The target is the archaeal large ribosomal subunit protein eL33.

Target sequence: MSEVKVIKGMAGTIMNYRRSRHTQHTRHILIKFDGYNNDKEAAKLIGREVVWETKSGKLLRGKIVATHGRKGVVRAIFNKGLPGEALGTKLKIWK

Starting antibody Fv, numbered sequentially along its heavy and light chains: VH: QVQLVQSGAEVKKPGASVKVSCKASGYTSTTGPIHWVRQAPGQGLEWIGYIIGLTGQTYYNQKFKNRVTMTRDTSTSTAYMELSRLRSEDTAVYYCARYIHSSGSGDTLEVIWGQGTTLTVSS VL: DIQMTQSPSSLSASVGDRVTITCKASQSIISDGDNQLNWYQQKPGKAPKLLIYAASKLASGVPSRFSGSGSGTDFTLTISPVQAEDFATYYCQQLYLFPSTFGAGTKLELK

Every structure and every effect on binding described here is a computational prediction, not a measurement.

## Heavy T31G and G32H

With heavy T31G and G32H, would the modelled binder hold the target more firmly?

Result: No, less firmly, according to the prediction. In the starting design, heavy T31 grazes target E53 and heavy G32 makes a backbone hydrogen bond to it. The variant cannot be placed reliably, so its contacts offer no explanation. The starting design remains the incumbent.

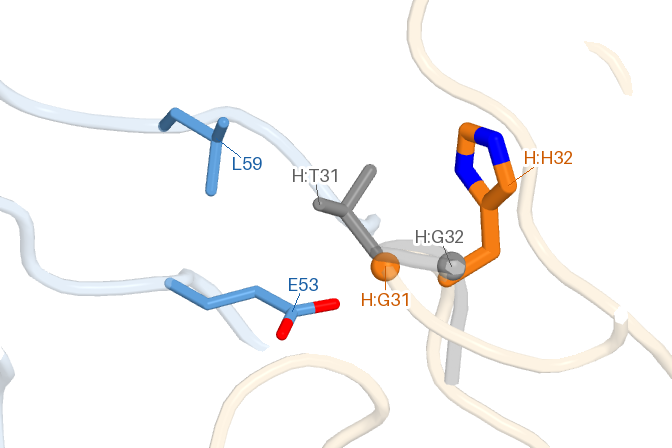
Heavy G32H and T31G near target E53 and L59, with old side chains in gray, new ones in orange and target residues in blue. The close-ups each come from a single predicted structure, whose polar contacts are dashed; the description keeps to bonds found in a majority of the models.

## Heavy Y50T and Y99A

Is heavy Y50T with Y99A predicted to enhance affinity, reduce it or leave it alone?

Result: Predicted affinity rises, making this the incumbent. Heavy Y50 rests against target K55, and heavy Y99 against target S56. The threonine has no consistent contact and the alanine only brushes S56, while heavy L54 gains contact with target W52. Removing bulk may relieve crowding, though either replacement could be responsible.

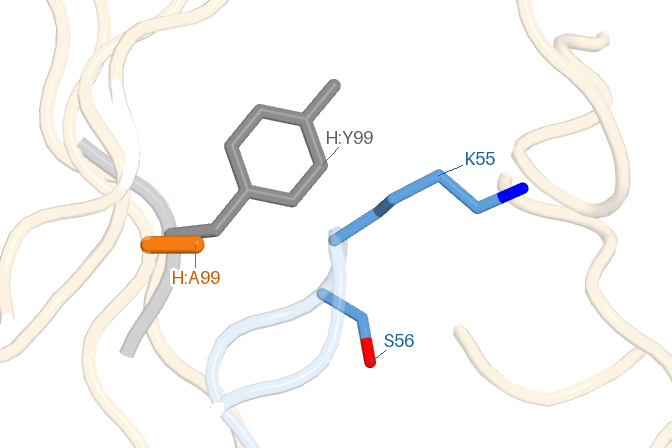
Heavy Y99A beside target K55 and S56.

## Heavy L54F and D107I

Would heavy L54F and D107I strengthen the predicted grip?

Result: No, the computed grip is far weaker. Heavy L54 nestles among target V51, W52, E53 and K92, with backbone hydrogen bonds to the last two, whereas heavy D107 only skims target K58. No dependable pose emerges. A rigid ring may fit poorly in the leucine's place, but its effect is not isolated.

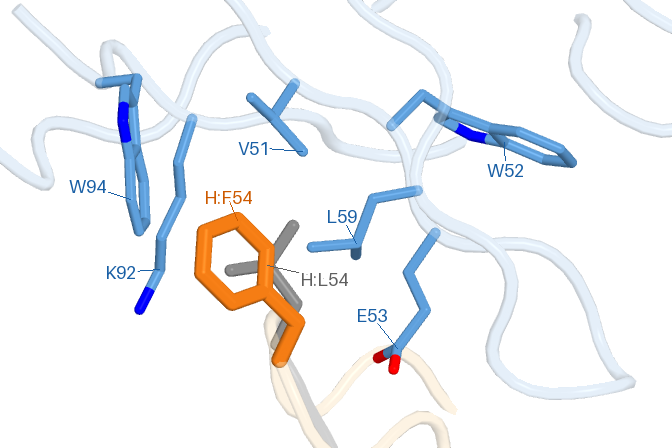
Heavy L54F among target V51, W52, E53, L59, K92 and W94.

## Light D32E and F98D

Going by the prediction, would I regret ordering light D32E with F98D?

Result: No, modelled binding improves, and both carry forward. Light F98 leans on target K55, and the aspartate turns that contact into a salt bridge. Light D32 gives up its salt bridge to target K80, leaving a glutamate that grazes target T26 and G81. Pairing the charge of K55 plausibly outweighs that loss, and heavy I52 and Y59 also close in on this lysine.

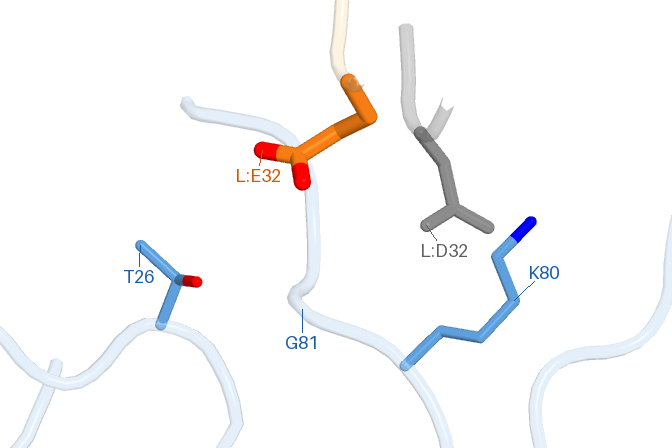
Light D32E near target T26, K80 and G81.

## Heavy A99Y and light L97P

Would heavy A99Y and light L97P give a firmer predicted hold?

Result: Yes, the modelled hold is firmer, and this becomes the incumbent. The restored tyrosine presses on target S56, which alanine hardly reaches. Light L97 has no regular partner, while proline just meets target E85. Light E32 and Y96 now both contact target P83, so proline's restricted backbone may help arrange the light loops.

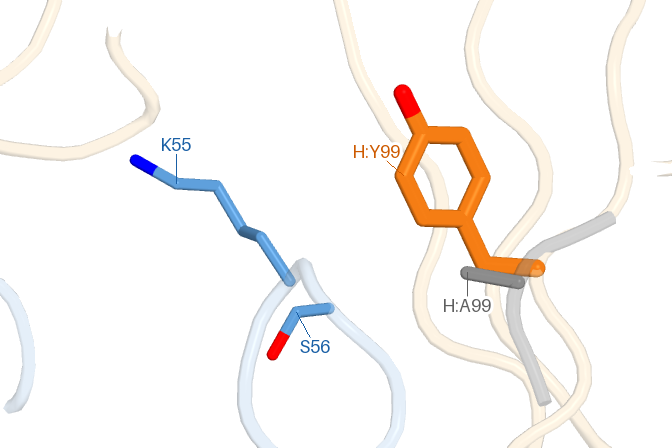
Heavy A99Y beside target K55 and S56.

## Heavy P33S and light P97G

Is heavy P33S with light P97G computed to be affinity-enhancing, affinity-reducing or neutral?

Result: Affinity-reducing, in the prediction. Heavy P33 lies along target K55, S56 and G57, whereas serine keeps only K55 and hydrogen bonds to its backbone. Light P97G trades a faint touch on target E85 for a backbone bond to K55. Losing two prolines may loosen the loops more than the new bonds can repay.

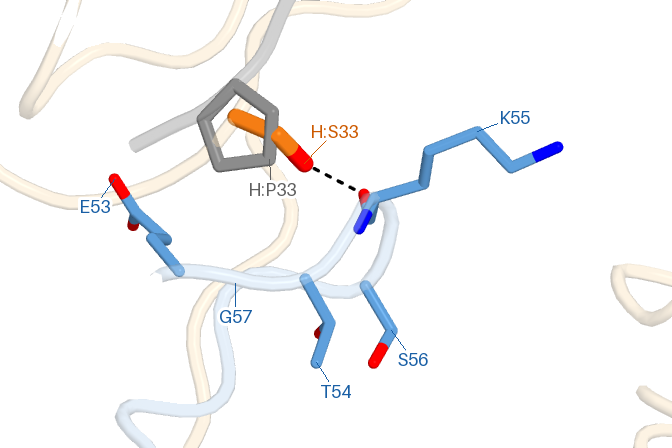
Heavy P33S along target E53 through G57.

## Heavy P33A and light Y96L

Would heavy P33A and light Y96L tighten the modelled grip?

Result: No, they are predicted to weaken it. Alanine retains the proline's contact with target K55 but loses S56 and G57. Light Y96 covers target P83 and E85, while leucine makes a backbone bond to K55 instead. Light D98 also loses its salt bridge, so both packing and charge pairing appear to suffer.

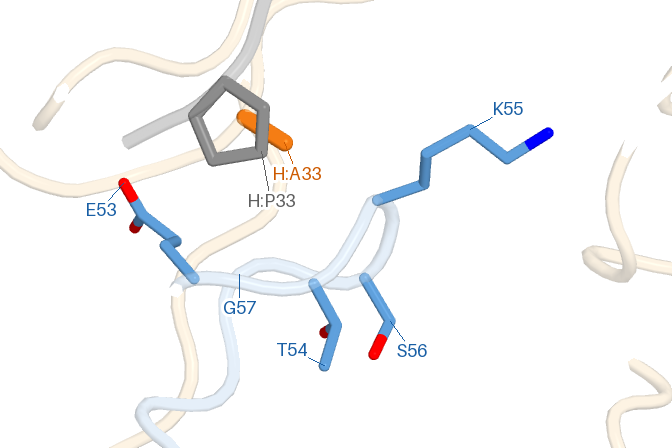
Heavy P33A along target E53 through G57.

## Heavy Y59V and Y99R

On predicted binding, is heavy Y59V with Y99R an order I'd regret?

Result: Probably, since computed binding gets far worse. Heavy Y59 lies against target K55 and T89, and heavy Y99 against target S56. Valine has less reach, and arginine would bring positive charge near target lysines. Both explanations are tentative because the variant has no trustworthy pose.

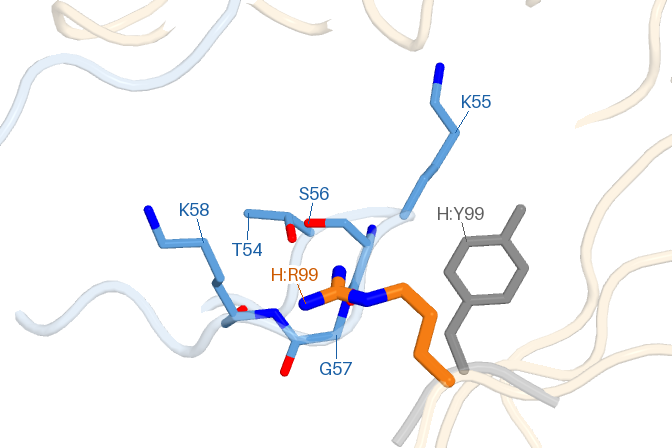
Heavy Y99R laid onto the incumbent's pose, with target T54 through K58.

## Heavy Y59M and light Y96M

With heavy Y59M and light Y96M, is the binder expected to hold on more firmly?

Result: No, the predicted hold is much weaker. Heavy M59 keeps the tyrosine's contact with target K55 but misses T89. Light M96 leaves target P83 and E85 for a backbone bond to K55, and light D98's salt bridge disappears. Flexible methionines seem to be poor substitutes for this pair of flat rings.

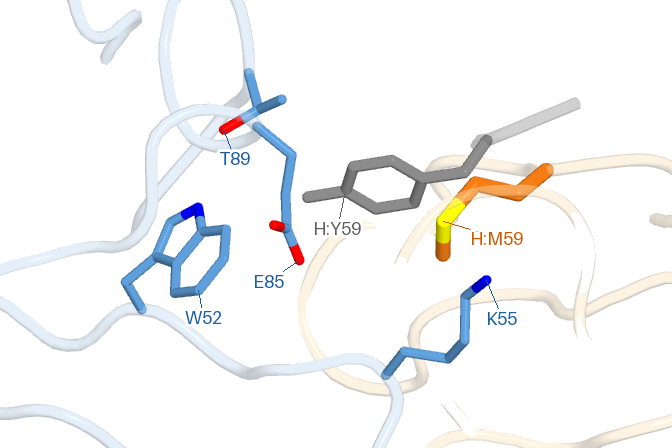
Heavy Y59M near target W52, K55, E85 and T89.

## Heavy P33T and G53S

Do heavy P33T and G53S count as a gain, a loss or no change in modelled affinity?

Result: A predicted loss. Heavy T33 touches target E53 and K55 and bonds to the K55 backbone, but drops the proline's contacts with target S56 and G57. Heavy S53 loses the glycine's backbone bond to target E53 and finds no stable substitute. Even a small side chain may disturb this close approach.

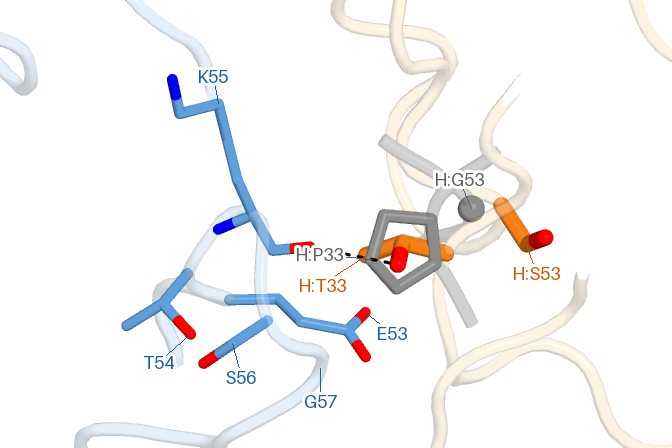
Heavy P33T and G53S with target E53 through G57.

## Heavy G53H and light D98Y

Would heavy G53H and light D98Y strengthen the computed grip?

Result: No, the predicted grip weakens sharply. Histidine also forfeits the glycine's bond to target E53, and neighbouring heavy L54 loses its own. Light Y98 still touches target K55 but cannot form the aspartate's salt bridge. Disrupting two separate anchors could explain the size of the drop.

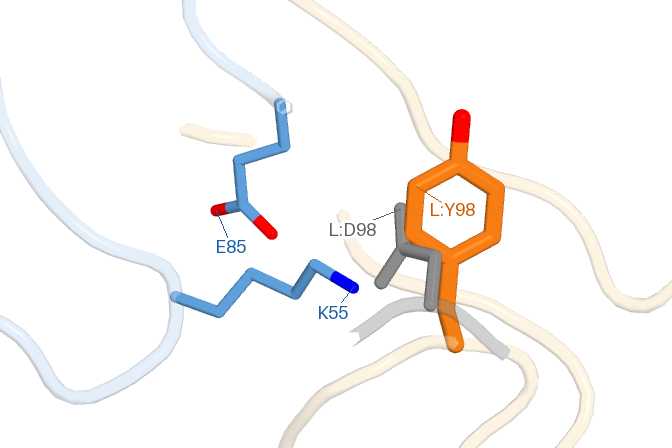
Light D98Y beside target K55 and E85.

## Light L95W and P97L

Would the prediction make me regret ordering light L95W and P97L?

Result: Probably, as modelled binding gets worse. Light L95 skims target K55 and S56, and light P97 skims target E85. Neither replacement keeps a lasting contact. Light E32 and Y96 also leave target P83, and light D34 loses a salt bridge to target K58, suggesting that the larger residues unsettle the surrounding loops.

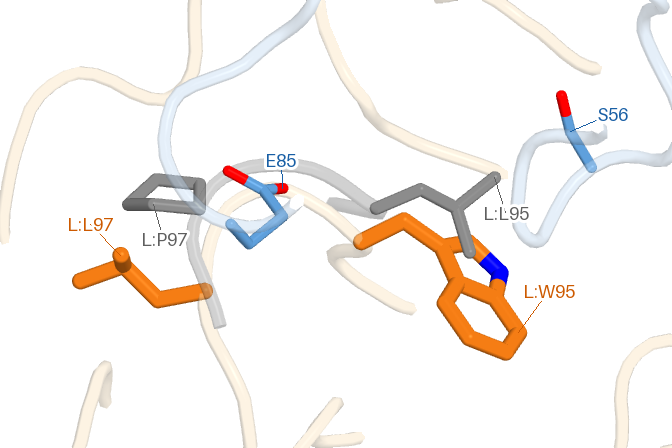
Light L95W and P97L near target S56 and E85.

## Heavy Y59D and light Y96V

Would a binder carrying heavy Y59D and light Y96V have a firmer computed hold?

Result: No, it is predicted to hold far less firmly. Heavy D59 exchanges the tyrosine's packing against target K55 and T89 for a salt bridge to K55, but light D98 loses its bridge to that same lysine. Light V96 abandons target P83 and E85 and only grazes K55. The charge pair seems merely to move, at the cost of two rings.

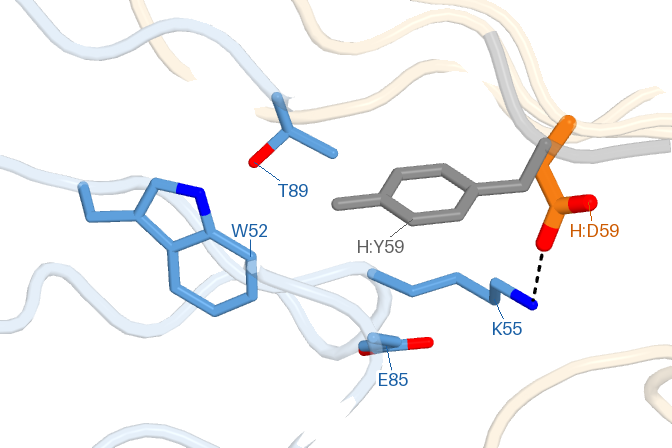
Heavy Y59D near target W52, K55, E85 and T89.

## Heavy T55I and Y59H

Should heavy T55I with Y59H be classed as raising, lowering or preserving predicted affinity?

Result: It lowers predicted affinity by a large margin. Heavy T55 meets target K90, L91 and K92, but isoleucine misses L91. Heavy H59 keeps target K55 and loses T89. Light Y96 gains contacts with K55, which apparently cannot offset the thinner coverage of the target's T89 to K92 strand.

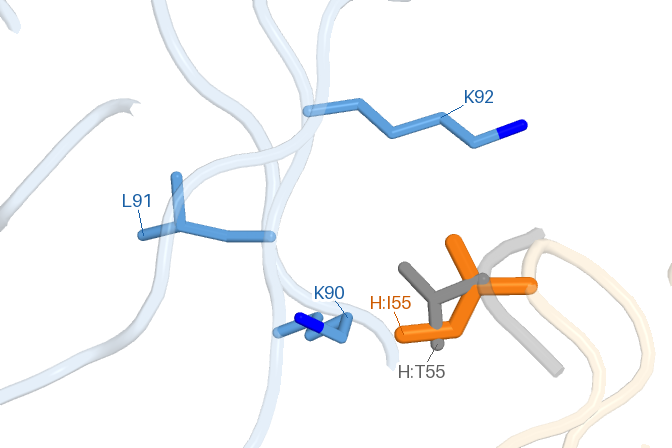
Heavy T55I against target K90, L91 and K92.

## Heavy G32H and light E32S

Are heavy G32H and light E32S expected to strengthen the grip?

Result: Yes, predicted binding strengthens, and the variant becomes the incumbent. Light E32 rests on target P83, while the shorter serine hydrogen bonds to the backbone of target G81. Heavy G32 hardly meets target E53, and histidine has no persistent contact. Light Y96 also gains packing and a hydrogen bond at target K55. Serine offers the more direct explanation, though histidine could act indirectly.

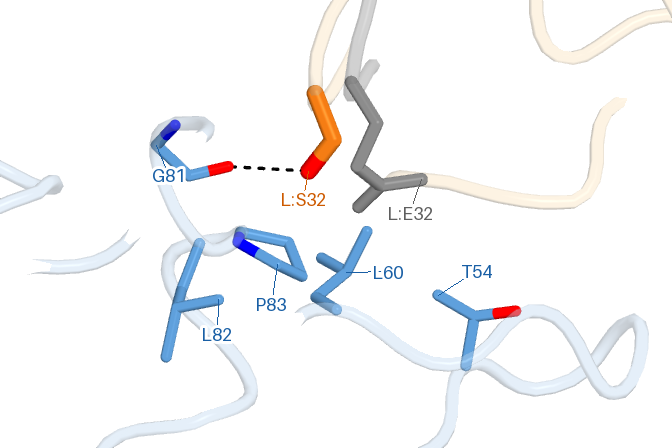
Light E32S near target T54, L60, G81, L82 and P83.

## Heavy T50D and T55Y

Judging by computed binding, would I be sorry to order heavy T50D and T55Y?

Result: Probably, because predicted binding declines. Heavy D50 keeps the threonine's contact with target K55 and adds a salt bridge. Heavy Y55 retains target K90 but leaves L91 and K92 for A11 and the G9 backbone. Heavy L54 comes away from target V51 and E53, so the large ring may be displacing its own loop.

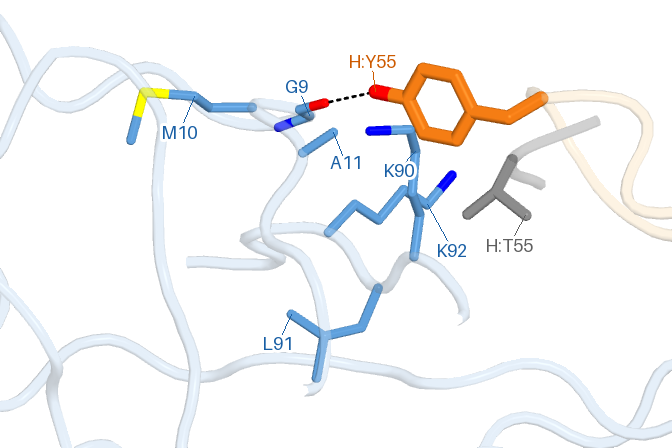
Heavy T55Y with target G9 through A11 and K90 through K92.

## Heavy Y99N and light L95Y

With heavy Y99N and light L95Y, would the predicted hold be firmer?

Result: No, the modelled hold is looser. Heavy N99 stays against target S56 and adds a hydrogen bond to its backbone. Light Y95, however, loses the leucine's backbone bond to target K55, and light Y96 lets go of K55 too. The new polar contact seems insufficient compensation.

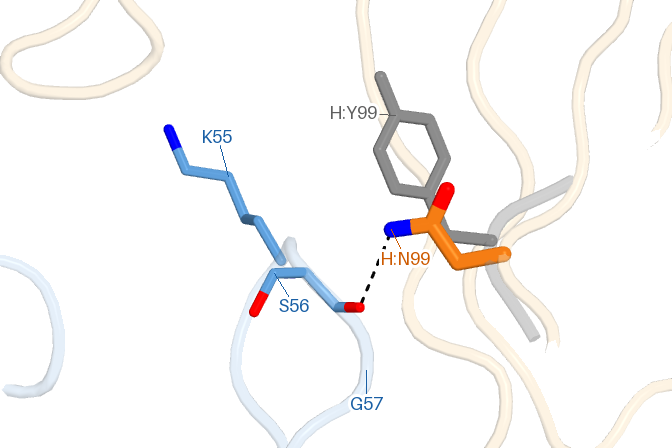
Heavy Y99N beside target K55, S56 and G57.

## Heavy T55E and Y99T

Is heavy T55E with Y99T predicted to be affinity-enhancing, affinity-reducing or neutral?

Result: Strongly affinity-reducing, as computed. Despite the nearby lysines, heavy E55 only brushes target A11 and K90, giving up the threonine's fit along K90 to K92. Heavy T99 keeps target S56 and bonds to its backbone, but heavy L54 loses target V51 and its bond to E53. Shape may matter more than charge along this strand.

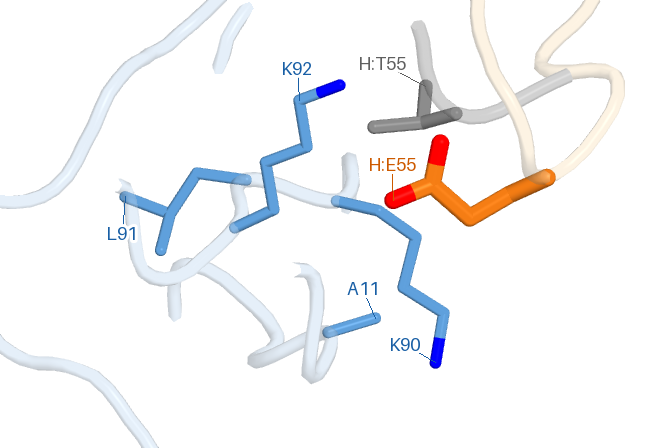
Heavy T55E near target A11, K90, L91 and K92.

## What this target wants

The best design overall is the incumbent established by heavy G32H and light E32S. It differs from the start by heavy G32H and Y50T and light D32S, L97P and F98D. Its predicted binding is far better, and its interface is modelled with confidence.

Final sequence: VH: QVQLVQSGAEVKKPGASVKVSCKASGYTSTTHPIHWVRQAPGQGLEWIGTIIGLTGQTYYNQKFKNRVTMTRDTSTSTAYMELSRLRSEDTAVYYCARYIHSSGSGDTLEVIWGQGTTLTVSS VL: DIQMTQSPSSLSASVGDRVTITCKASQSIISSGDNQLNWYQQKPGKAPKLLIYAASKLASGVPSRFSGSGSGTDFTLTISPVQAEDFATYYCQQLYPDPSTFGAGTKLELK

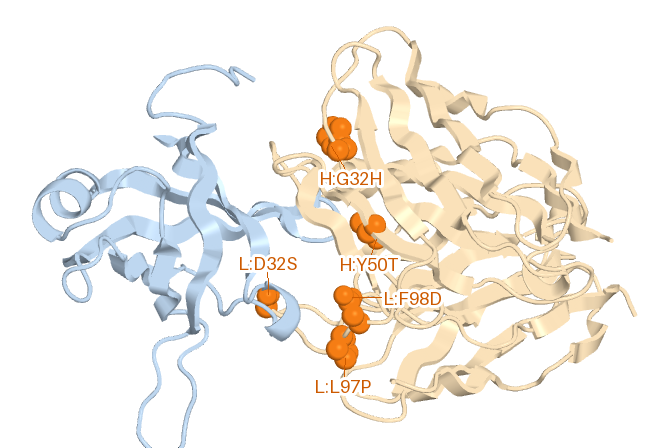
The whole final complex, with the target in pale blue, the binder in pale orange and side chains that differ from the start as orange spheres.

Because replacements come in pairs, preferences at single positions are inferences. The predictions favor enclosing target K55, with an aspartate at light 98 for its charge, tyrosines at heavy 59 and light 96 for packing, and a compact threonine at heavy 50. Heavy H35 and light L95 add hydrogen bonds. Along the rest of that target loop and just beyond, they favor heavy P33, heavy Y99 against S56, and an acidic light D34 facing K58.

On the target's strands, the favored arrangement is a close fit: glycine at heavy 53, leucine at heavy 54 and a small threonine at heavy 55, preserving backbone bonds to target E53 and K92. Near target G81 to E85, the best design uses a short hydrogen bond donor at light 32 and proline at light 97.

The predictions argue against adding bulk at heavy 53 to 55 or light 95, replacing either proline, or removing the tyrosines at heavy 59 and light 96. They favor a new hydrogen bond or salt bridge when the surrounding packing survives.